Single mutations in a minibinder against bacterial thioredoxin

The starting design is a 79-residue minibinder that lays its third strand along surface loops of a bacterial thioredoxin. All structures and binding effects described here come from computer models, and none is an experimental observation.

Target sequence: MEMMHIGSADAFDKLIQDAGKPVLVDFWATWCGPCRMLAPVIEDLAAEHPEVQFAKLDVDQVPDVAMRFNVSAIPTVVLFKAGKEVQRFVGVEPKSAYEQALAVL

Starting binder sequence: GKPRSLEELYDYLSKEEIKEIVKLVKERNGELEFEETEKGKFFFTVIKKSEEGEVPYSFHFPSKDVKKTAERLRKFLKR

Computed backbone of the complex, before any changes:
Amino acid sequence: MEMMHIGSADAFDKLIQDAGKPVLVDFWATWCGPCRMLAPVIEDLAAEHPEVQFAKLDVDQVPDVAMRFNVSAIPTVVLFKAGKEVQRFVGVEPKSAYEQALAVL
Amino acid sequence: GKPRSLEELYDYLSKEEIKEIVKLVKERNGELEFEETEKGKFFFTVIKKSEEGEVPYSFHFPSKDVKKTAERLRKFLKR
Repeated sequence: MEMMHIGSADAFDKLIQDAGKPVLVDFWATWCGPCRMLAPVIEDLAAEHPEVQFAKLDVDQVPDVAMRFNVSAIPTVVLFKAGKEVQRFVGVEPKSAYEQALAVL
Repeated sequence: GKPRSLEELYDYLSKEEIKEIVKLVKERNGELEFEETEKGKFFFTVIKKSEEGEVPYSFHFPSKDVKKTAERLRKFLKR
């Protein structure tokens, strides 16, 4: 499954509304070392979980959405189901934490 | 980000301010890192320990004003 890159608040809203499946959004920034550490884990999860739509959101490019969800620390991974946030992870977590959350969606 | 020395914080913050932030980070089993973006803005990283080693997290808004970004980190850590 290819990783989507959210470029605007409108693109975010459409994705969350129209995905038809759970969505995982990785909030990140280019200056964020921990975000780069997490990136390969999220890529592996995306390849392993076609039932989930994976996306990345650069908080410097789309600050409005980061603010709306009160994302003040990164990386932050937020899980959405049926257009609503159901779980979030602040900071780098072991891959198994994400897998456990995805398994119960 | 580009690493900066924690001793450089004394150029921007009082001893009391630094002591409070370090205490808050320690309360979360963390170590504090002071960093700079390529655009000359400053931010902090917190490295939290886990059984697998280090679990880094938490950047907040980078700023050219170290006091401003430190105040935002302090508020974040108090939550």

In that strand, binder Pro56 and Ser58 form backbone hydrogen bonds with target Val92 and Ile74, respectively, and Pro56 also nestles against target Pro34, Met37 and Val92. Binder Thr37, Phe43 and Pro62 gather around target Trp31, whose backbone bonds to that of binder Gly1. Binder His60 meets target Ser72, binder Phe76 covers target Ser72 and Ala73, and binder Glu52 reaches target Pro94. Each round makes a mutation in the parent, the best design so far, and is judged against it.

Round 1. With p.His60Tyr, in the loop after strand 3, predicted binding is weaker. Histidine rests against target Ser72, whereas the tyrosine variant cannot be placed reliably on the target. The larger ring may be hard to accommodate, though no dependable contacts confirm this.

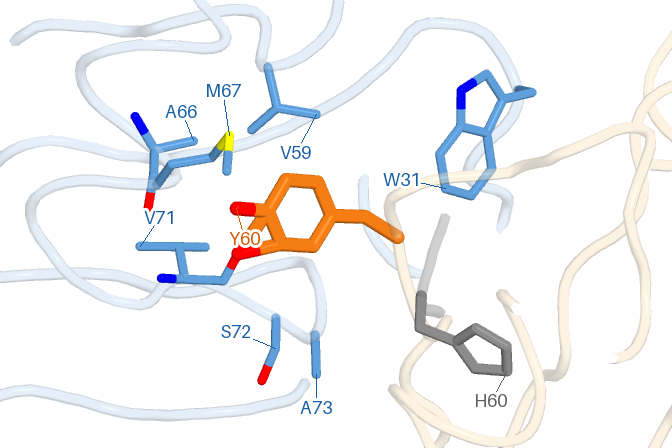
The p.His60Tyr site, with the old side chain gray, the new one orange and target residues, including Trp31, Val59 and Ser72, blue. These views use one predicted model apiece and draw its polar contacts as dashes; the text follows the consensus of the predictions, so the two can differ.

Round 2. The helix 3 mutation p.Phe76Val brings a large predicted loss. Phenylalanine lies across target Ser72 and Ala73, and with valine the binding geometry becomes uncertain. A short, branched side chain probably cannot span the same distance, and valine is also less suited to a helix.

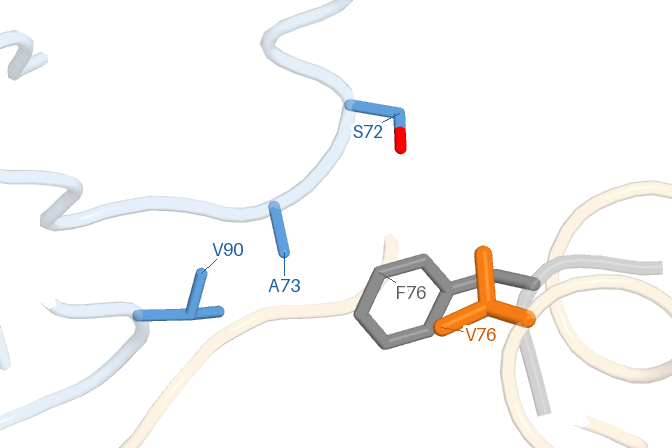
The p.Phe76Val variant laid onto the parent's pose, beside target Ser72, Ala73 and Val90.

Round 3. The variant p.Phe61Pro greatly outperforms the parent in silico. Neither residue at this loop position keeps a steady contact with the target, but neighboring binder His60 now reaches target Trp31. Proline restricts the backbone, so it may help indirectly by shaping the loop for binding. This variant becomes the parent.

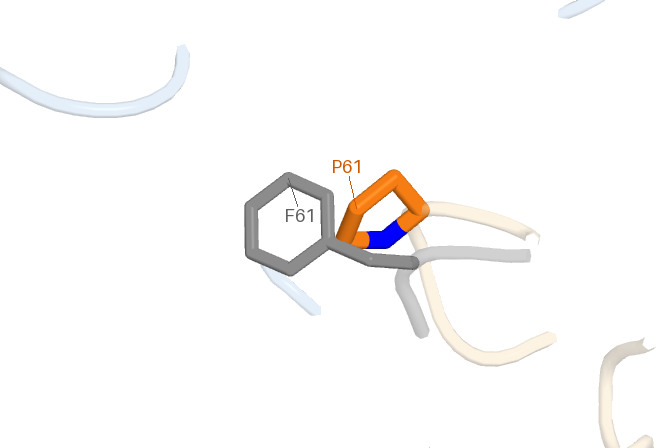
The p.Phe61Pro site, with no target residue near enough to be drawn.

Round 4. In strand 3, p.Pro56Tyr is predicted to be strongly deleterious. Tyrosine retains the backbone bond to target Val92 and still touches Pro34 and Val92, but loses Met37. Binder Glu52 also ends up near target Glu93, bringing negative charges together. Poorer nonpolar fit and repulsion could both contribute.

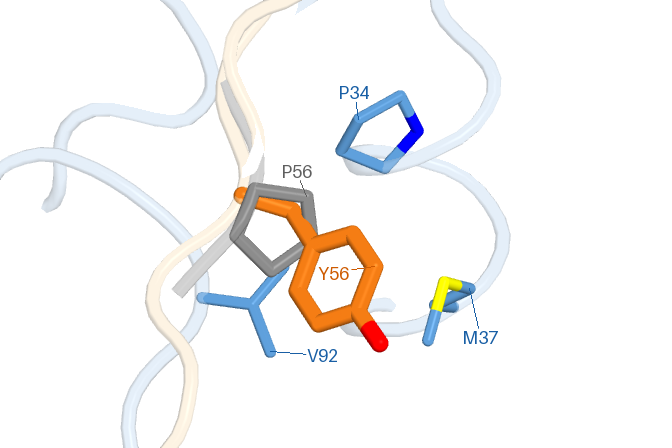
Binder p.Pro56Tyr among target Pro34, Met37 and Val92.

Round 5. The mutation p.His60Gln is expected to enhance affinity. Glutamine preserves the histidine's contacts with target Trp31, Val59 and Ser72, including the backbone bond to Ser72. It also reaches target Ile74 and hydrogen-bonds to the backbone of Val71. A slim, flexible amide seems to suit this site better than the ring of histidine or tyrosine, since it can turn toward a polar partner. Gln60 joins Pro61 in the parent.

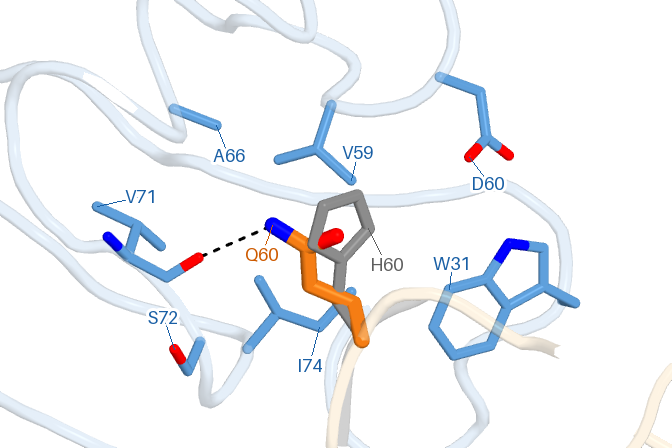
The surroundings of p.His60Gln, including target Trp31, Val59, Val71, Ser72 and Ile74.

Round 6. Predicted binding is much weaker after p.Phe43Val, in strand 2. Valine still touches target Trp31, but binder Gly1 loses its backbone bond to that residue and binder Thr37 loses contact with it too. Binder Gln60 parts from target Val59, and a new contact between binder Phe59 and target Ala73 does not compensate. The large ring at position 43 appears to support the whole arrangement around the tryptophan.

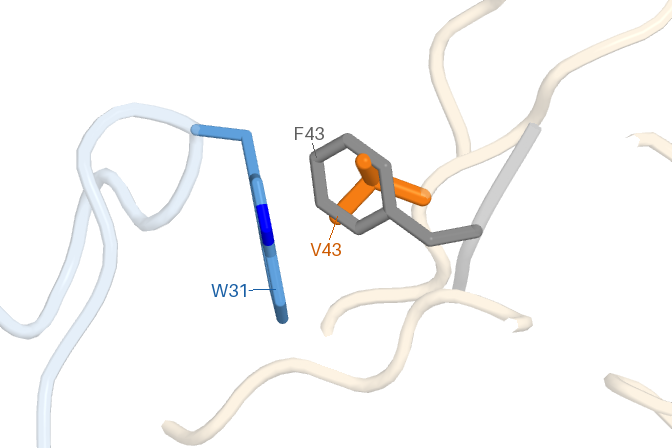
Binder p.Phe43Val next to target Trp31.

Round 7. The loop variant p.Pro62Phe underperforms in silico. Proline leans on target Trp31, while phenylalanine finds no lasting partner. Binder Pro61 takes up contact with Trp31 and binder Phe59 with target Ala73, but binder Gln60 and Phe76 let go of target Ile74 and Ser72, respectively. This suggests that the loop settles differently, so the added hydrophobic surface goes unused.

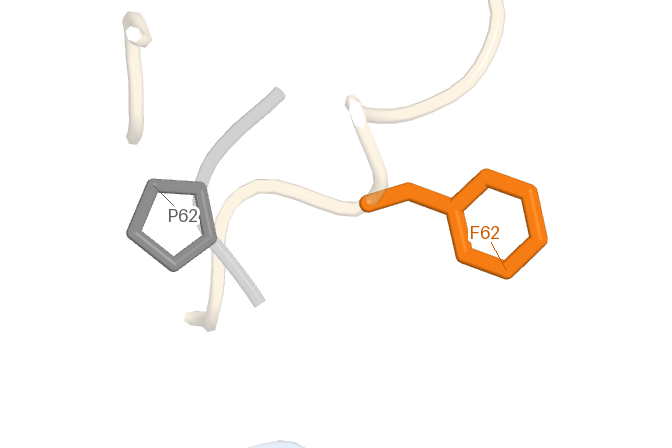
The p.Pro62Phe site, with the parent laid onto the variant's pose and no target residue close enough to show.

Round 8. A large predicted loss follows p.Pro56Thr. The parent's proline fits among target Pro34, Met37 and Val92, but no trustworthy arrangement emerges for the variant. Threonine brings a hydroxyl to a nonpolar patch and removes proline's backbone constraint, either of which might be responsible.

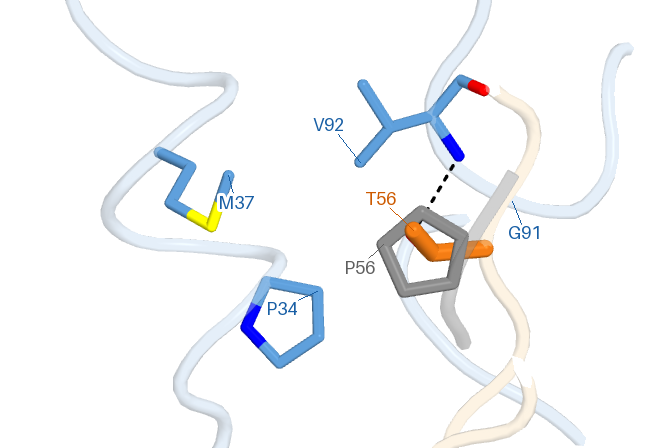
A view of p.Pro56Thr with target Pro34, Met37, Gly91 and Val92.

Round 9. At the binder's C terminus, p.Arg79Val is expected to reduce affinity sharply. Arginine has no persistent target contact, yet the valine variant lacks a well-defined placement. The contacts do not explain this result.

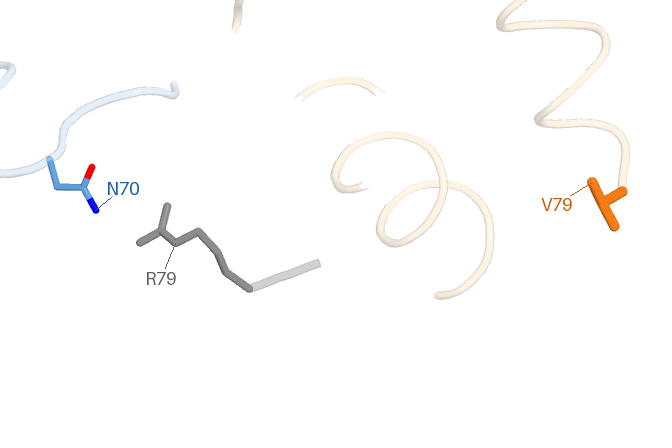
The p.Arg79Val variant superimposed on the parent's pose, near target Asn70.

Round 10. The loop mutation p.Glu52Asp is predicted to be neutral. Glutamate lies against target Pro94, which the shorter aspartate only grazes while keeping the same charge. That contact apparently contributes little, and the parent retains Glu52.

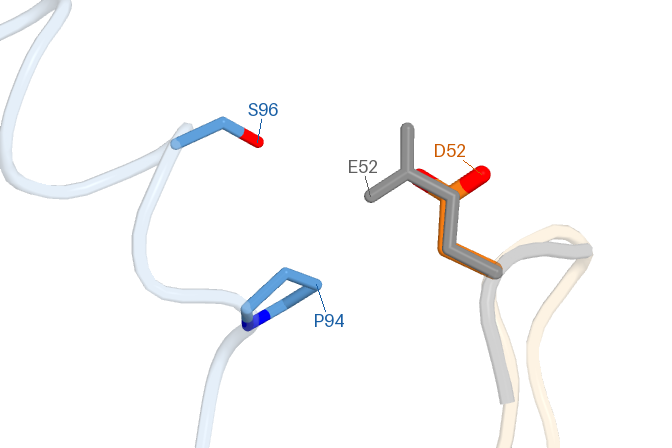
Binder p.Glu52Asp alongside target Pro94 and Ser96.

Round 11. With p.Ser58Trp, in strand 3, predicted binding is far weaker. Serine pairs its backbone with that of target Ile74, and the tryptophan variant has no convincing bound position. Backbone pairing requires the chains to approach closely, which probably leaves too little room for an indole ring.

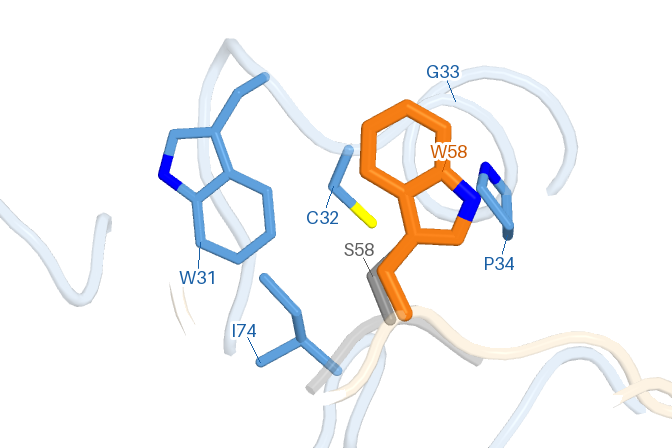
The p.Ser58Trp site with target Trp31, Cys32, Gly33, Pro34 and Ile74.

Round 12. At the N terminus, p.Gly1Tyr is predicted to be highly deleterious. Glycine's backbone bond to target Trp31 disappears, and tyrosine merely brushes target Trp31 and Arg36, although binder Ser58 gains contact with the tryptophan. Glycine's small size and flexibility may be what allow the terminal bond to form.

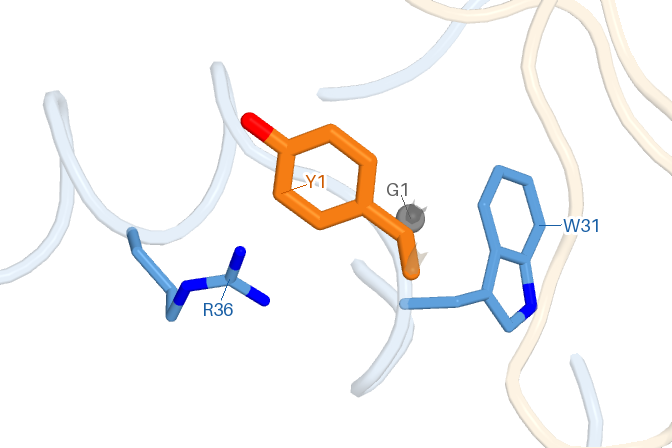
Binder p.Gly1Tyr near target Trp31 and Arg36.

Round 13. The variant p.Phe76Ser underperforms by a wide margin in silico. Without the ring that covers target Ser72 and Ala73, the binder's placement is again doubtful. Small polar serine and small nonpolar valine fare alike, which points to a need for bulk and reach here.

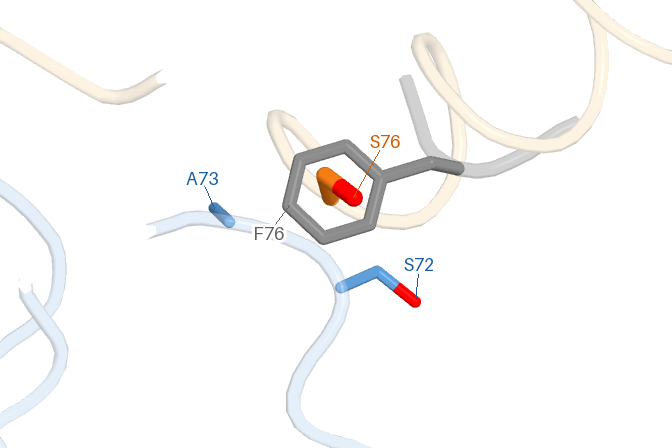
The p.Phe76Ser variant overlaid on the parent's pose, with target Ser72 and Ala73.

Round 14. The mutation p.Ser58Asn gives a large predicted loss. Asparagine keeps the backbone bond to target Ile74 and adds contacts with target Trp31, Cys32 and Pro34. More contact need not mean better fit: taken with the tryptophan result, this suggests crowding in a tight space, perhaps compounded by burying an amide without a partner.

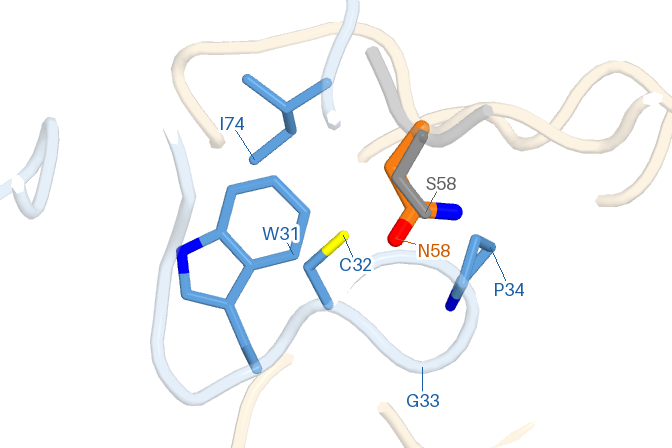
A view of p.Ser58Asn with target Trp31, Cys32, Pro34 and Ile74.

Round 15. Repeated in a parent that now carries Gln60, p.Pro56Tyr again makes predicted binding much weaker. The backbone bond to target Val92 survives, but of proline's nonpolar partners only Pro34 remains, and binder Phe76 leaves target Ser72. No new pairing of like charges appears this time, so poor fit is the likelier common cause.

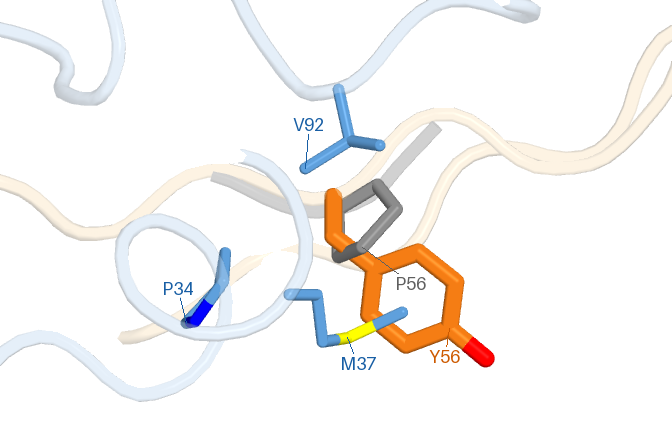
Binder p.Pro56Tyr in the Gln60 background, with target Pro34, Met37 and Val92.

Round 16. The related mutation p.Pro56Phe is expected to reduce affinity greatly. Phenylalanine holds the backbone bond to target Val92 but gives up the packing against Pro34, Met37 and Val92, while binder Tyr57 newly meets target Gly91. Since phenylalanine lacks tyrosine's hydroxyl, that group alone is unlikely to account for the earlier losses; the broad ring itself seems ill suited.

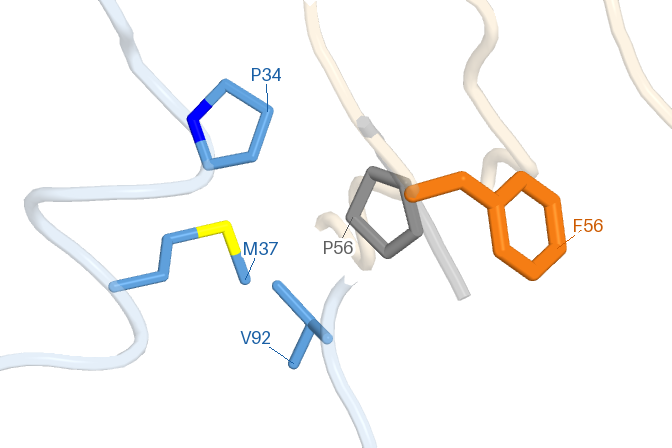
The p.Pro56Phe site beside target Pro34, Met37 and Val92.

Round 17. For p.Pro56Leu the outcome is a predicted loss, though a milder one than for the other replacements here. Leucine maintains contact with target Pro34 and Met37 and the backbone bond to Val92, losing only the packing against Val92. An aliphatic side chain seems to imitate proline better than an aromatic or polar one, without matching its compact, rigid shape.

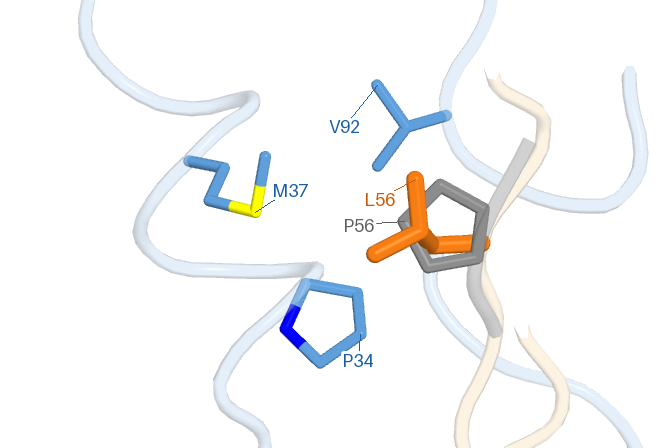
Binder p.Pro56Leu shown with target Pro34, Met37 and Val92.

Round 18. In strand 3, p.Phe59His is predicted to be severely deleterious. Like phenylalanine, histidine touches target Ser72, and it adds a hydrogen bond to that residue's backbone, while binder Phe76 loses its contact with Ser72. The new bond may not repay the cost of stripping water from a polar ring and disturbing a neighbor.

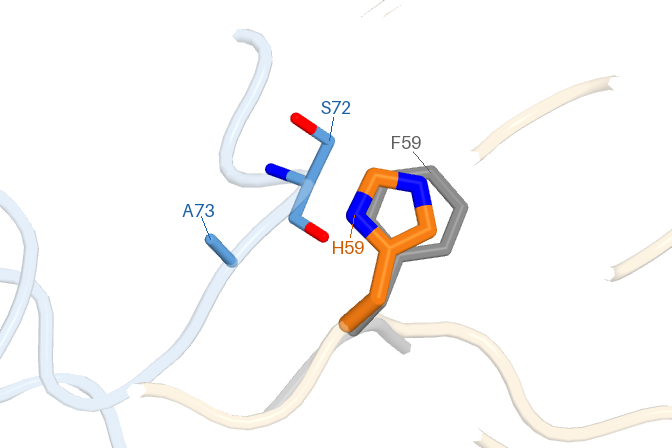
The p.Phe59His site with target Ser72 and Ala73.

Round 19. With p.Phe59Ile, predicted binding is stronger. Contact at this position shifts from target Ser72 to Ala73. Binder Gln60 and Phe76 also cease to press against Ser72, and Phe76 gains target Val90. Isoleucine is nonpolar, unlike histidine, and its branched shape favors strands, so it plausibly steadies the strand while trading a polar neighbor for more hydrophobic ones. The mutation is carried forward.

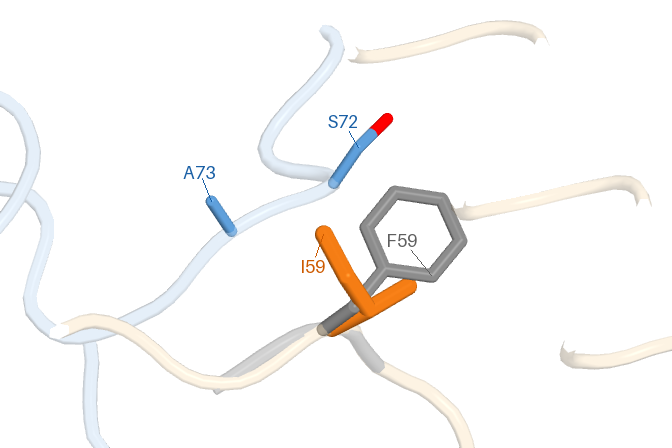
The p.Phe59Ile site with target Ser72 and Ala73.

The best design overall carries p.Phe59Ile + p.His60Gln + p.Phe61Pro, and its predicted binding is much stronger than that of the starting design.

Final binder sequence: GKPRSLEELYDYLSKEEIKEIVKLVKERNGELEFEETEKGKFFFTVIKKSEEGEVPYSIQPPSKDVKKTAERLRKFLKR

Its interface is modelled with confidence. Along strand 3, binder Val55 meets target Gly91, and binder Tyr57 and Ile59 both touch target Ala73.

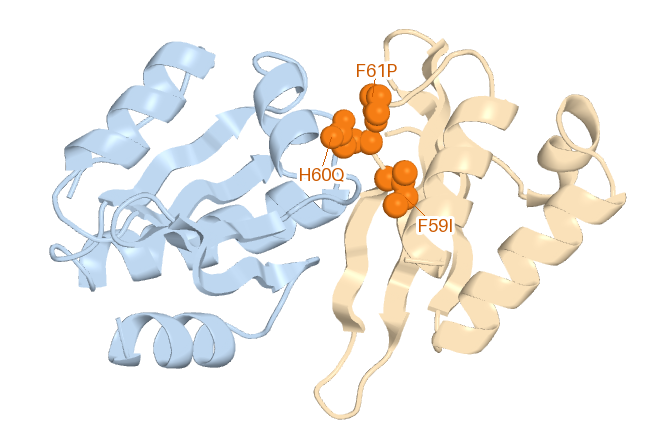
The whole final complex, with the target pale blue, the binder pale orange and the side chains that differ from the start as orange spheres.

Against this thioredoxin, the predictions favor a binder whose backbone at positions 56, 58 and 60 hydrogen-bonds to target Val92, Ile74 and Ser72, with side chains that permit this close approach. Among the residues tried, they prefer proline at 56 for the nonpolar patch of target Pro34, Met37 and Val92, small serine at 58, aliphatic isoleucine at 59, and glutamine at 60 to reach the backbone of target Val71. Prolines at binder positions 61 and 62 appear to shape the loop beside target Trp31, which is also met by binder Gly1, Thr37 and the large ring of Phe43. Another large ring, binder Phe76, is favored over target Ala73 and Val90.

The predictions argue against shrinking either of those phenylalanines, enlarging Ser58, placing polar residues at 56 or 59, or introducing large aromatic rings at 1, 56, 60 or 62. Either acidic residue serves at binder position 52, while arginine is preferred to valine at 79 despite having no steady target contact. Throughout, a new contact is worth having only if the surrounding interface still fits.